Client: My target is a DUF6294 domain-containing protein: MKRMIRGLAPVFALAATGAAVLAGAPAATAAPAHSAAVLEVKSATWGQLHVGDCEQDNGTIIIRSNGTGDWSATTLTFQTHSGDVWHSSFDFKTTAGTQLFSAGTFDSPRMNDGNPPPRYPWGKHFTYDASLFSAVNIFKTIQHSSC

My starting nanobody is: EVQLVESGGGVVQPGGSLRLSCAASGFTLSNYLTYWYRQAAGIERELIASILPNGSTDYVKSVKGRFTISRDNSENTMYLQMNSLRAEDTGLYYCAKSAGYDADDDSDLEFPQNYWGQGTLVTVSS

Structure prediction before any mutation:
Amino acid sequence: MKRMIRGLAPVFALAATGAAVLAGAPAATAAPAHSAAVLEVKSATWGQLHVGDCEQDNGTIIIRSNGTGDWSATTLTFQTHSGDVWHSSFDFKTTAGTQLFSAGTFDSPRMNDGNPPPRYPWGKHFTYDASLFSAVNIFKTIQHSSC
Amino acid sequence: EVQLVESGGGVVQPGGSLRLSCAASGFTLSNYLTYWYRQAAGIERELIASILPNGSTDYVKSVKGRFTISRDNSENTMYLQMNSLRAEDTGLYYCAKSAGYDADDDSDLEFPQNYWGQGTLVTVSS
């Protein structure tokens, strides 16, 4: 199971500007810097999922250009003897499929059944290296449960 | 069909207040991550506030303490209360809804594009 990237992270390089280059000076290799004051986000929200006797509603993942992220969902179980737990994890990748970072695994509260089943809204806040945000274009999620 | 319709924009003096509304149809607003964005002339659209399904909110620094995002689930409507308005707040204000995929597919997914409203214009001028 691959939950963490172990490869080389890409380094964002500033593009060279049109300034004249002096003899013997190295060329500019940096991309233009941008202000951290503009917050950008990448997110997905999906509908109802079922895994065994468990249900997930309103699953939501967001990452922000300031290096923060959140996972949230509502989960429940229709039948259990000793409680069930929903597990959620995320891998964030470049367009080429290179893994940049992961979030999770996140666990729900222990869920009991009932009639009607109790609903368990929950979420997790996480952080990551903000410099990776612009390179993230793809994610992979794994949604599992003990159900 | 998903639709988002903004209203409540207008002309207001600096220091004034406005409340924007985003009426949603074709989905239950509180089940999705939703946003307010704004766009000033000559600038890319910028996020200003978000609200998660669980009710958690987030704001960019330039509006924090002045703007409040909220929703009324019985009306399926999201709001932006804007106080202490400044000339820099002038722009076209959009509400937006995130989209998603079947998360148990265990495959690489692109982040989906948001659904957008058409916007409502806010002008802050003397």

Consultant: Every structure here is predicted, and every binding verdict is computed from those models rather than measured.

Client: Would the nanobody's S98D variant bind better or worse than the starting template?

Consultant: Far worse, by prediction. In the binder's CDR3, Ser98 hydrogen-bonds to target Thr45; with aspartate, no reliable complex emerges. This template may accommodate the added charge poorly.

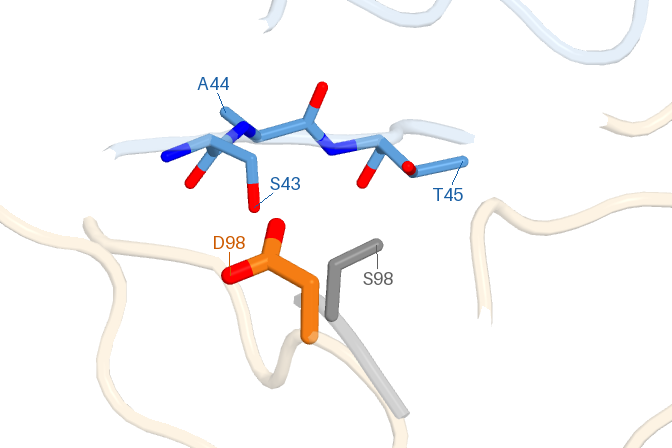
S98D beside target Ser43, Ala44 and Thr45, with the old side chain gray, the new orange and the target blue. The close-ups each come from a single predicted structure, whose polar contacts are dashed; the text follows the consensus of the predictions, so the two can differ.

Client: Is A103P a help, a hindrance, or neither?

Consultant: A large predicted hindrance. Binder Ala103 rests against target Trp46, while the proline variant cannot be placed with confidence. That contact alone doesn't explain why.

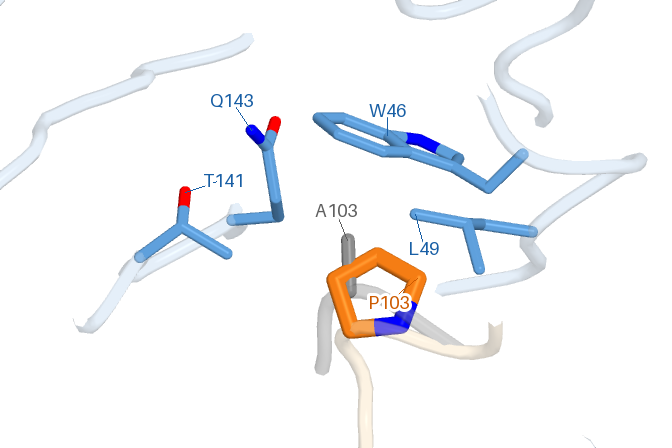
A103P near target Trp46 and Leu49.

Client: So if I introduce D108E, does binding go down?

Consultant: Yes, predicted binding drops sharply. Binder Asp108 forms a salt bridge with target Lys93 and touches Ile138. Glutamate keeps the charge, yet docking becomes uncertain, so its extra length may not suit this template.

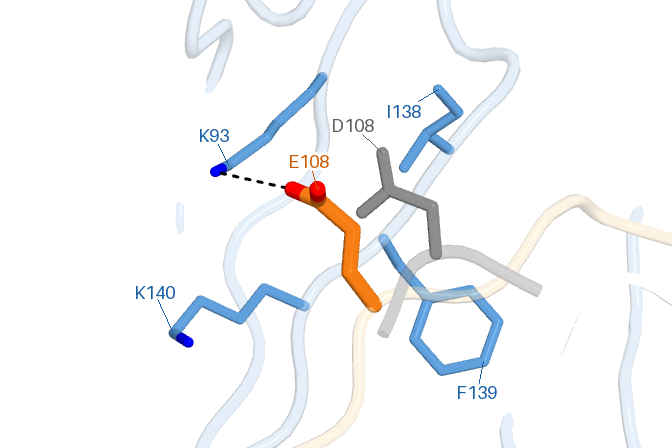
D108E near target Lys93, Ile138 and Lys140.

Client: Could Y35K/A103Y/L109V/F111R cost the binder some grip?

Consultant: Yes, the modelled grip loosens greatly, leaving no trustworthy pose. Binder Tyr35 loses its hydrogen bond to target Ser43, and binder Leu109 and Phe111 no longer cover target Phe139. Arginine probably suits that greasy patch badly, but no mutation is isolated.

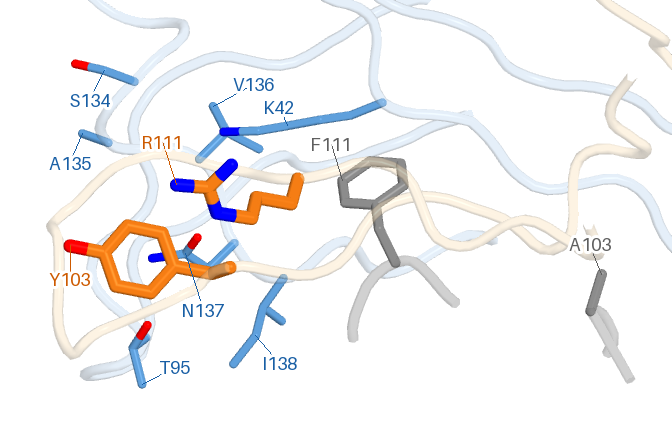
F111R and A103Y, with target Lys42, Val136 and Ile138.

Client: Would L33A/G100H/L109H/F111Y bind better or worse?

Consultant: Far worse, with no convincing complex predicted. In the template, binder Leu33 lies against target Thr60 and Ile62, and binder Gly100 pairs backbones with target Thr45. Shrinking one leucine while making positions 109 and 111 more polar plausibly erodes hydrophobic packing.

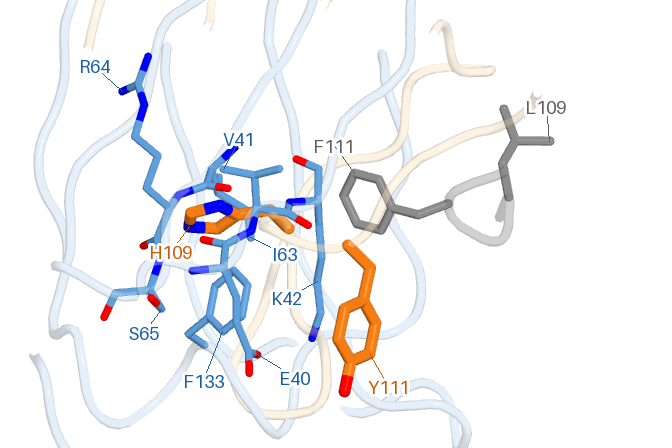
F111Y and L109H, with target Val41, Lys42 and Phe133.

Client: What's your verdict on N31R/Y35W/P112L?

Consultant: A major predicted hindrance. Binder Asn31, Tyr35 and Pro112 meet target Asn58, Val41 and Ala44, respectively. Each replacement is bulkier, so crowding could be why the variant finds no clear fit.

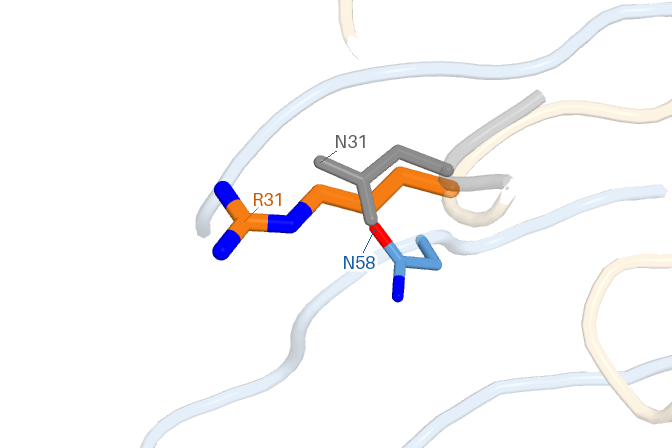
N31R beside target Asn58.

Client: If I introduce L52Y/D104S/D108Y, does binding go down?

Consultant: Yes, it is expected to drop steeply, and the placement is unreliable. Binder Leu52 and Asp104 only graze the target, whereas Asp108 pairs with target Lys93. Losing that charge is a reasonable suspect, though unproven.

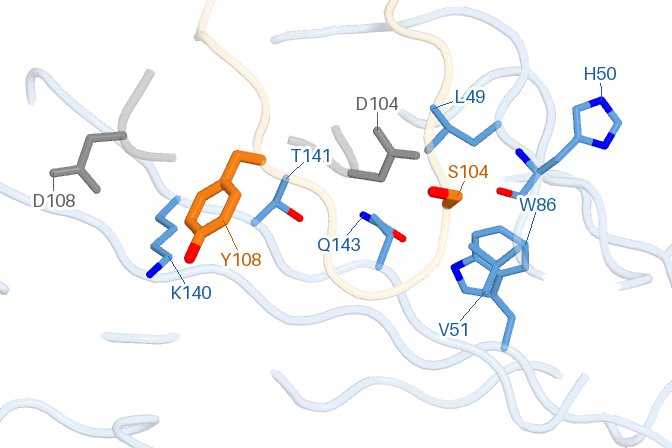
D108Y and D104S, with target His50, Trp86 and Lys140.

Client: Could N54I/S98D/D108E cost some grip?

Consultant: No, the predicted grip tightens greatly, making this the new template. In CDR2, Asn54 only brushes target Ser72, but Ile54 settles against both Ser72 and Pro121. Binder Asp98 hydrogen-bonds to target Ser43 as well as Thr45, and binder Glu108 keeps the salt bridge while reaching target Lys140. The pose shifts, bringing binder Tyr35 onto target Ile62 and binder Tyr101 onto target Trp46.

Both acidic mutations fare badly alone, so the isoleucine's nonpolar packing may favor a pose that accommodates them. Its effect without them is unknown.

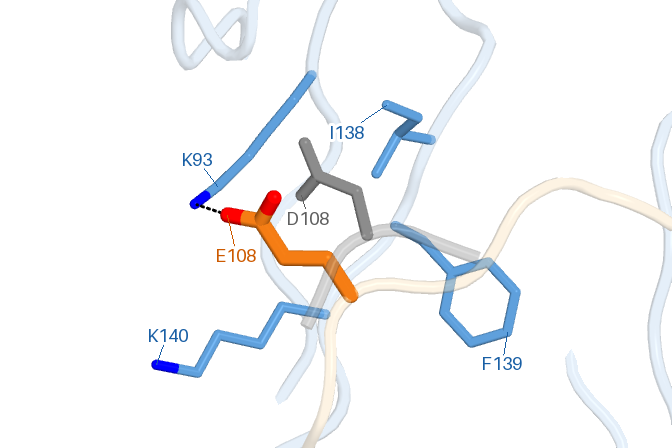
D108E among target Lys93, Ile138 and Lys140.

Client: Would L52F bind better or worse than this template?

Consultant: Better, by prediction, and it carries forward. Binder Leu52 contacts target Thr60, while phenylalanine also covers Ile62 and Asp70, suggesting the broad ring fits this sheet surface more fully. Elsewhere, binder Phe111 gains a backbone hydrogen bond with target Asn137, though binder Asp98 loses its bond to target Ser43.

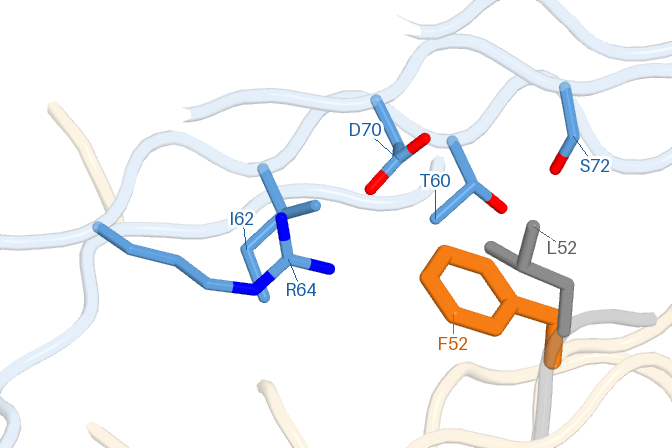
L52F beside target Thr60, Ile62 and Asp70.

Client: Is D105S a help, a hindrance, or neither?

Consultant: Neither, really, in the model, so the template stays. Binder Asp105 has no stable partner; serine touches target Gln143 and pairs backbones with it. The added contact brings no evident gain.

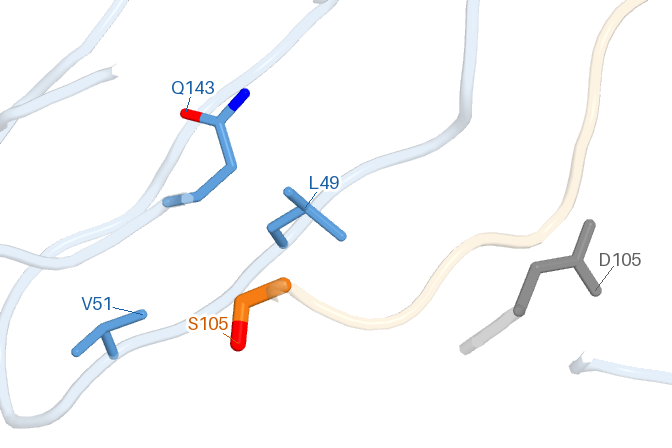
D105S near target Leu49, Val51 and Gln143.

Client: If I introduce A103P into this template, does binding go down?

Consultant: Yes, predicted binding drops. Binder Ala103 now just skims target Gly47 and Leu49. Proline reaches target Trp46 in a shifted pose, and binder Asp102 bonds to the backbone of target Gly47. These apparent gains leave the decline unexplained.

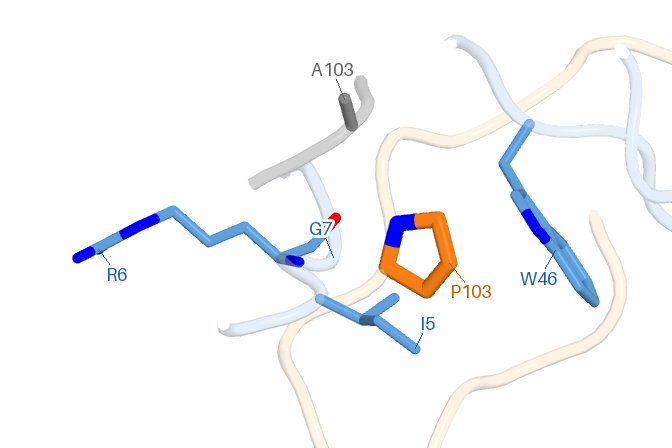
A103P with target Ile5, Arg6 and Trp46.

Client: Could A99H/A103P/D105S weaken the grip?

Consultant: Yes, the computed grip loosens. The pose moves and binder His99 gains a backbone bond to target Thr45, but binder Pro103 stays as peripheral as the alanine, and Ser105 finds no lasting partner. The contacts offer no clear cause.

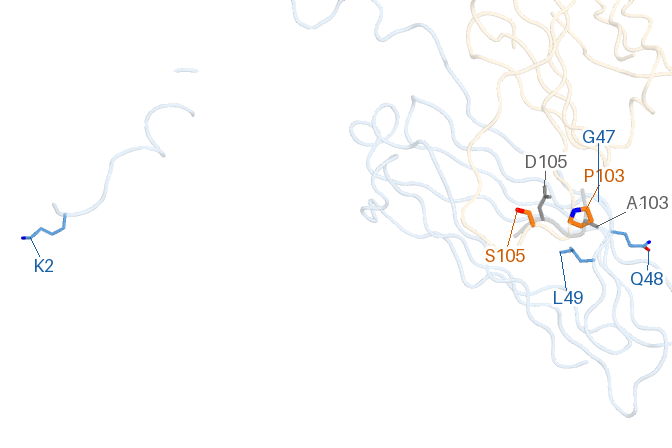
D105S and A103P, with target Gly47, Gln48 and Leu49.

Client: Would S107F/E108D/E110S bind better or worse?

Consultant: Far worse, the prediction says. Binder Ser107 pairs backbones with target Thr141, a bond phenylalanine loses, and the bond from binder Phe111 to target Asn137 also goes. Binder Asp108 keeps the salt bridge, and position 110 remains marginal. I infer that CDR3 pairs less well along this target strand.

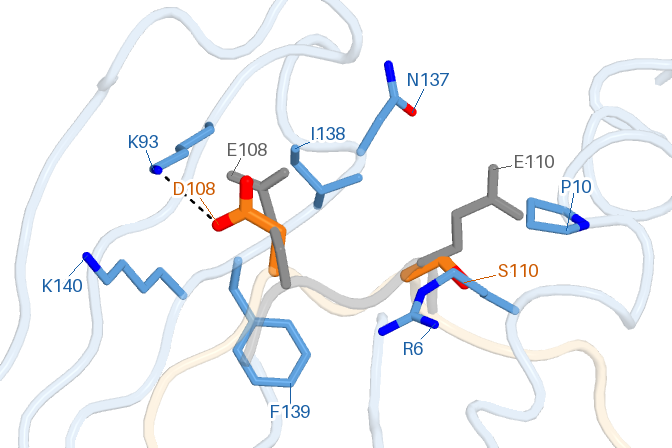
E108D and E110S, with target Lys93, Asn137 and Ile138.

Client: Your verdict on A103P/D105S/P112G/N114F?

Consultant: A predicted help, and it becomes the template. In a shifted pose, binder Pro103 leans on target Trp46, and binder Ser105 pairs backbones with target Gln143. Binder Gly112 gives up the proline's contact with target Ala44, while Phe114 replaces an unengaged asparagine and meets target Val41.

Neither A103P nor D105S helps alone. Glycine's flexibility or the new hydrophobic contact may make the difference, but their contributions can't be separated.

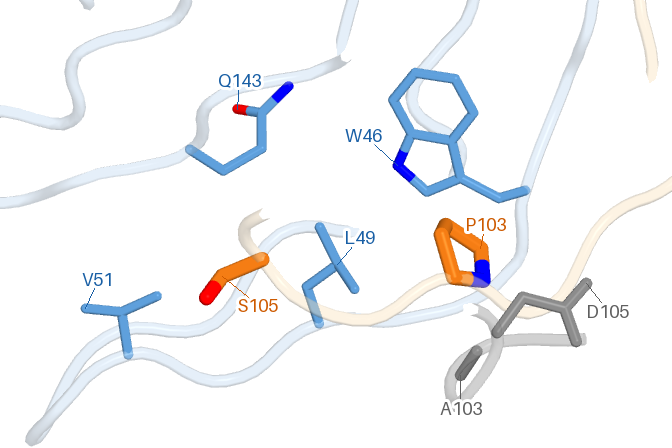
D105S and A103P, with target Trp46 and Gln143.

Client: If I introduce L33Y/A99P/S105D/E108D, does binding go down?

Consultant: Yes, it falls heavily in the prediction, with no dependable complex. Binder Leu33 and Ala99 both bond to target Thr45 through their backbones. Proline lacks an amide hydrogen and tyrosine needs more room, so either could disturb that region, though the two reversions may contribute.

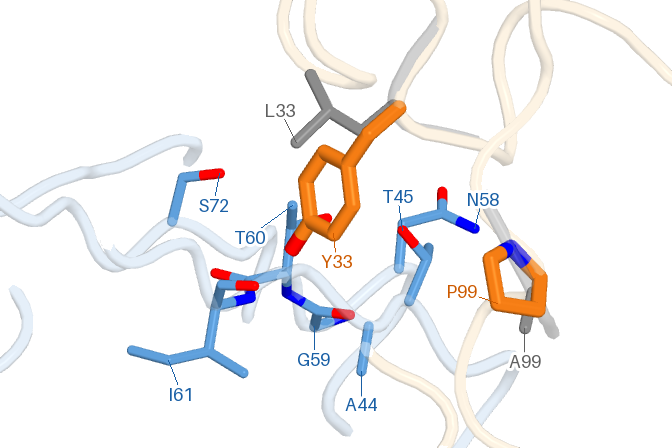
L33Y and A99P, with target Thr45, Asn58 and Thr60.

Client: Could P53R/I54N/S105D/E108D cost some grip?

Consultant: Yes, the expected grip is far weaker and the pose doubtful. Binder Pro53 sits on target Asn58 and Thr60, and binder Ile54 on target Ser72 and Pro121. Polar replacements probably undo that packing, although the CDR3 reversions could share the blame.

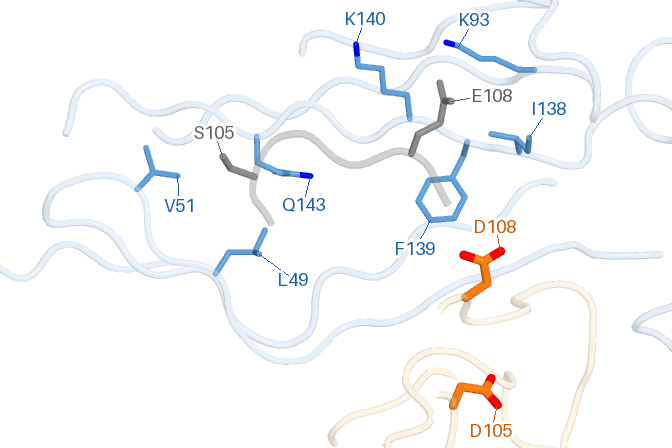
E108D and S105D, with target Lys93, Ile138 and Gln143.

Client: Which design comes out best?

Consultant: The one carrying L52F/N54I/S98D/A103P/D105S/D108E/P112G/N114F. Its interface is confidently modelled, and it is predicted to bind far better than the start: EVQLVESGGGVVQPGGSLRLSCAASGFTLSNYLTYWYRQAAGIERELIASIFPIGSTDYVKSVKGRFTISRDNSENTMYLQMNSLRAEDTGLYYCAKDAGYDPDSDSELEFGQFYWGQGTLVTVSS

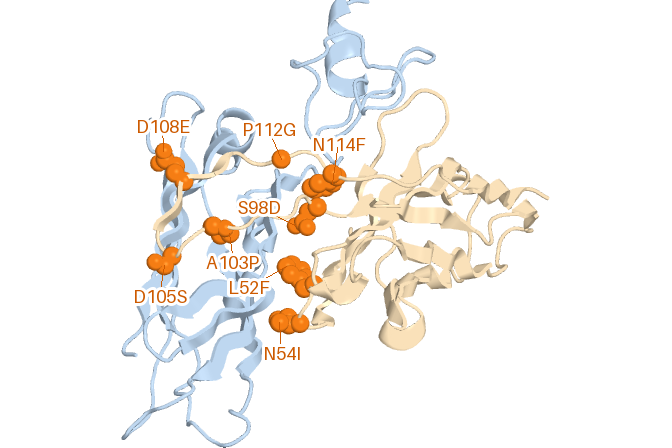
The whole complex, with the target pale blue, the binder pale orange and the mutated side chains as orange spheres.

Client: So what does this target want from a binder?

Consultant: The predictions favor a CDR3 that pairs backbones with the target's strands: binder Ala99 and Tyr101 with target Thr45, and binder Ser105, Ser107, Leu109 and Phe111 with target Gln143, Thr141, Phe139 and Asn137, respectively.

They also favor hydrophobic side chains. Binder Leu33 and Phe52 cover target Thr60 and Ile62, binder Ile54 meets target Pro121, binder Tyr35 and Phe114 share target Val41, and binder Phe111 nestles among target Phe92, Val136 and Phe139. Acids at binder positions 58, 106 and 108 complement target Arg64, Lys140 and Lys93.

They disfavor combinations that put polar groups at those hydrophobic positions, remove the acid at 108, or add bulk at 99 or 107. Context matters too: binder Asp98 and Glu108 are favored only together with Ile54, and Pro103 only with Ser105, Gly112 and Phe114, so keep each set together.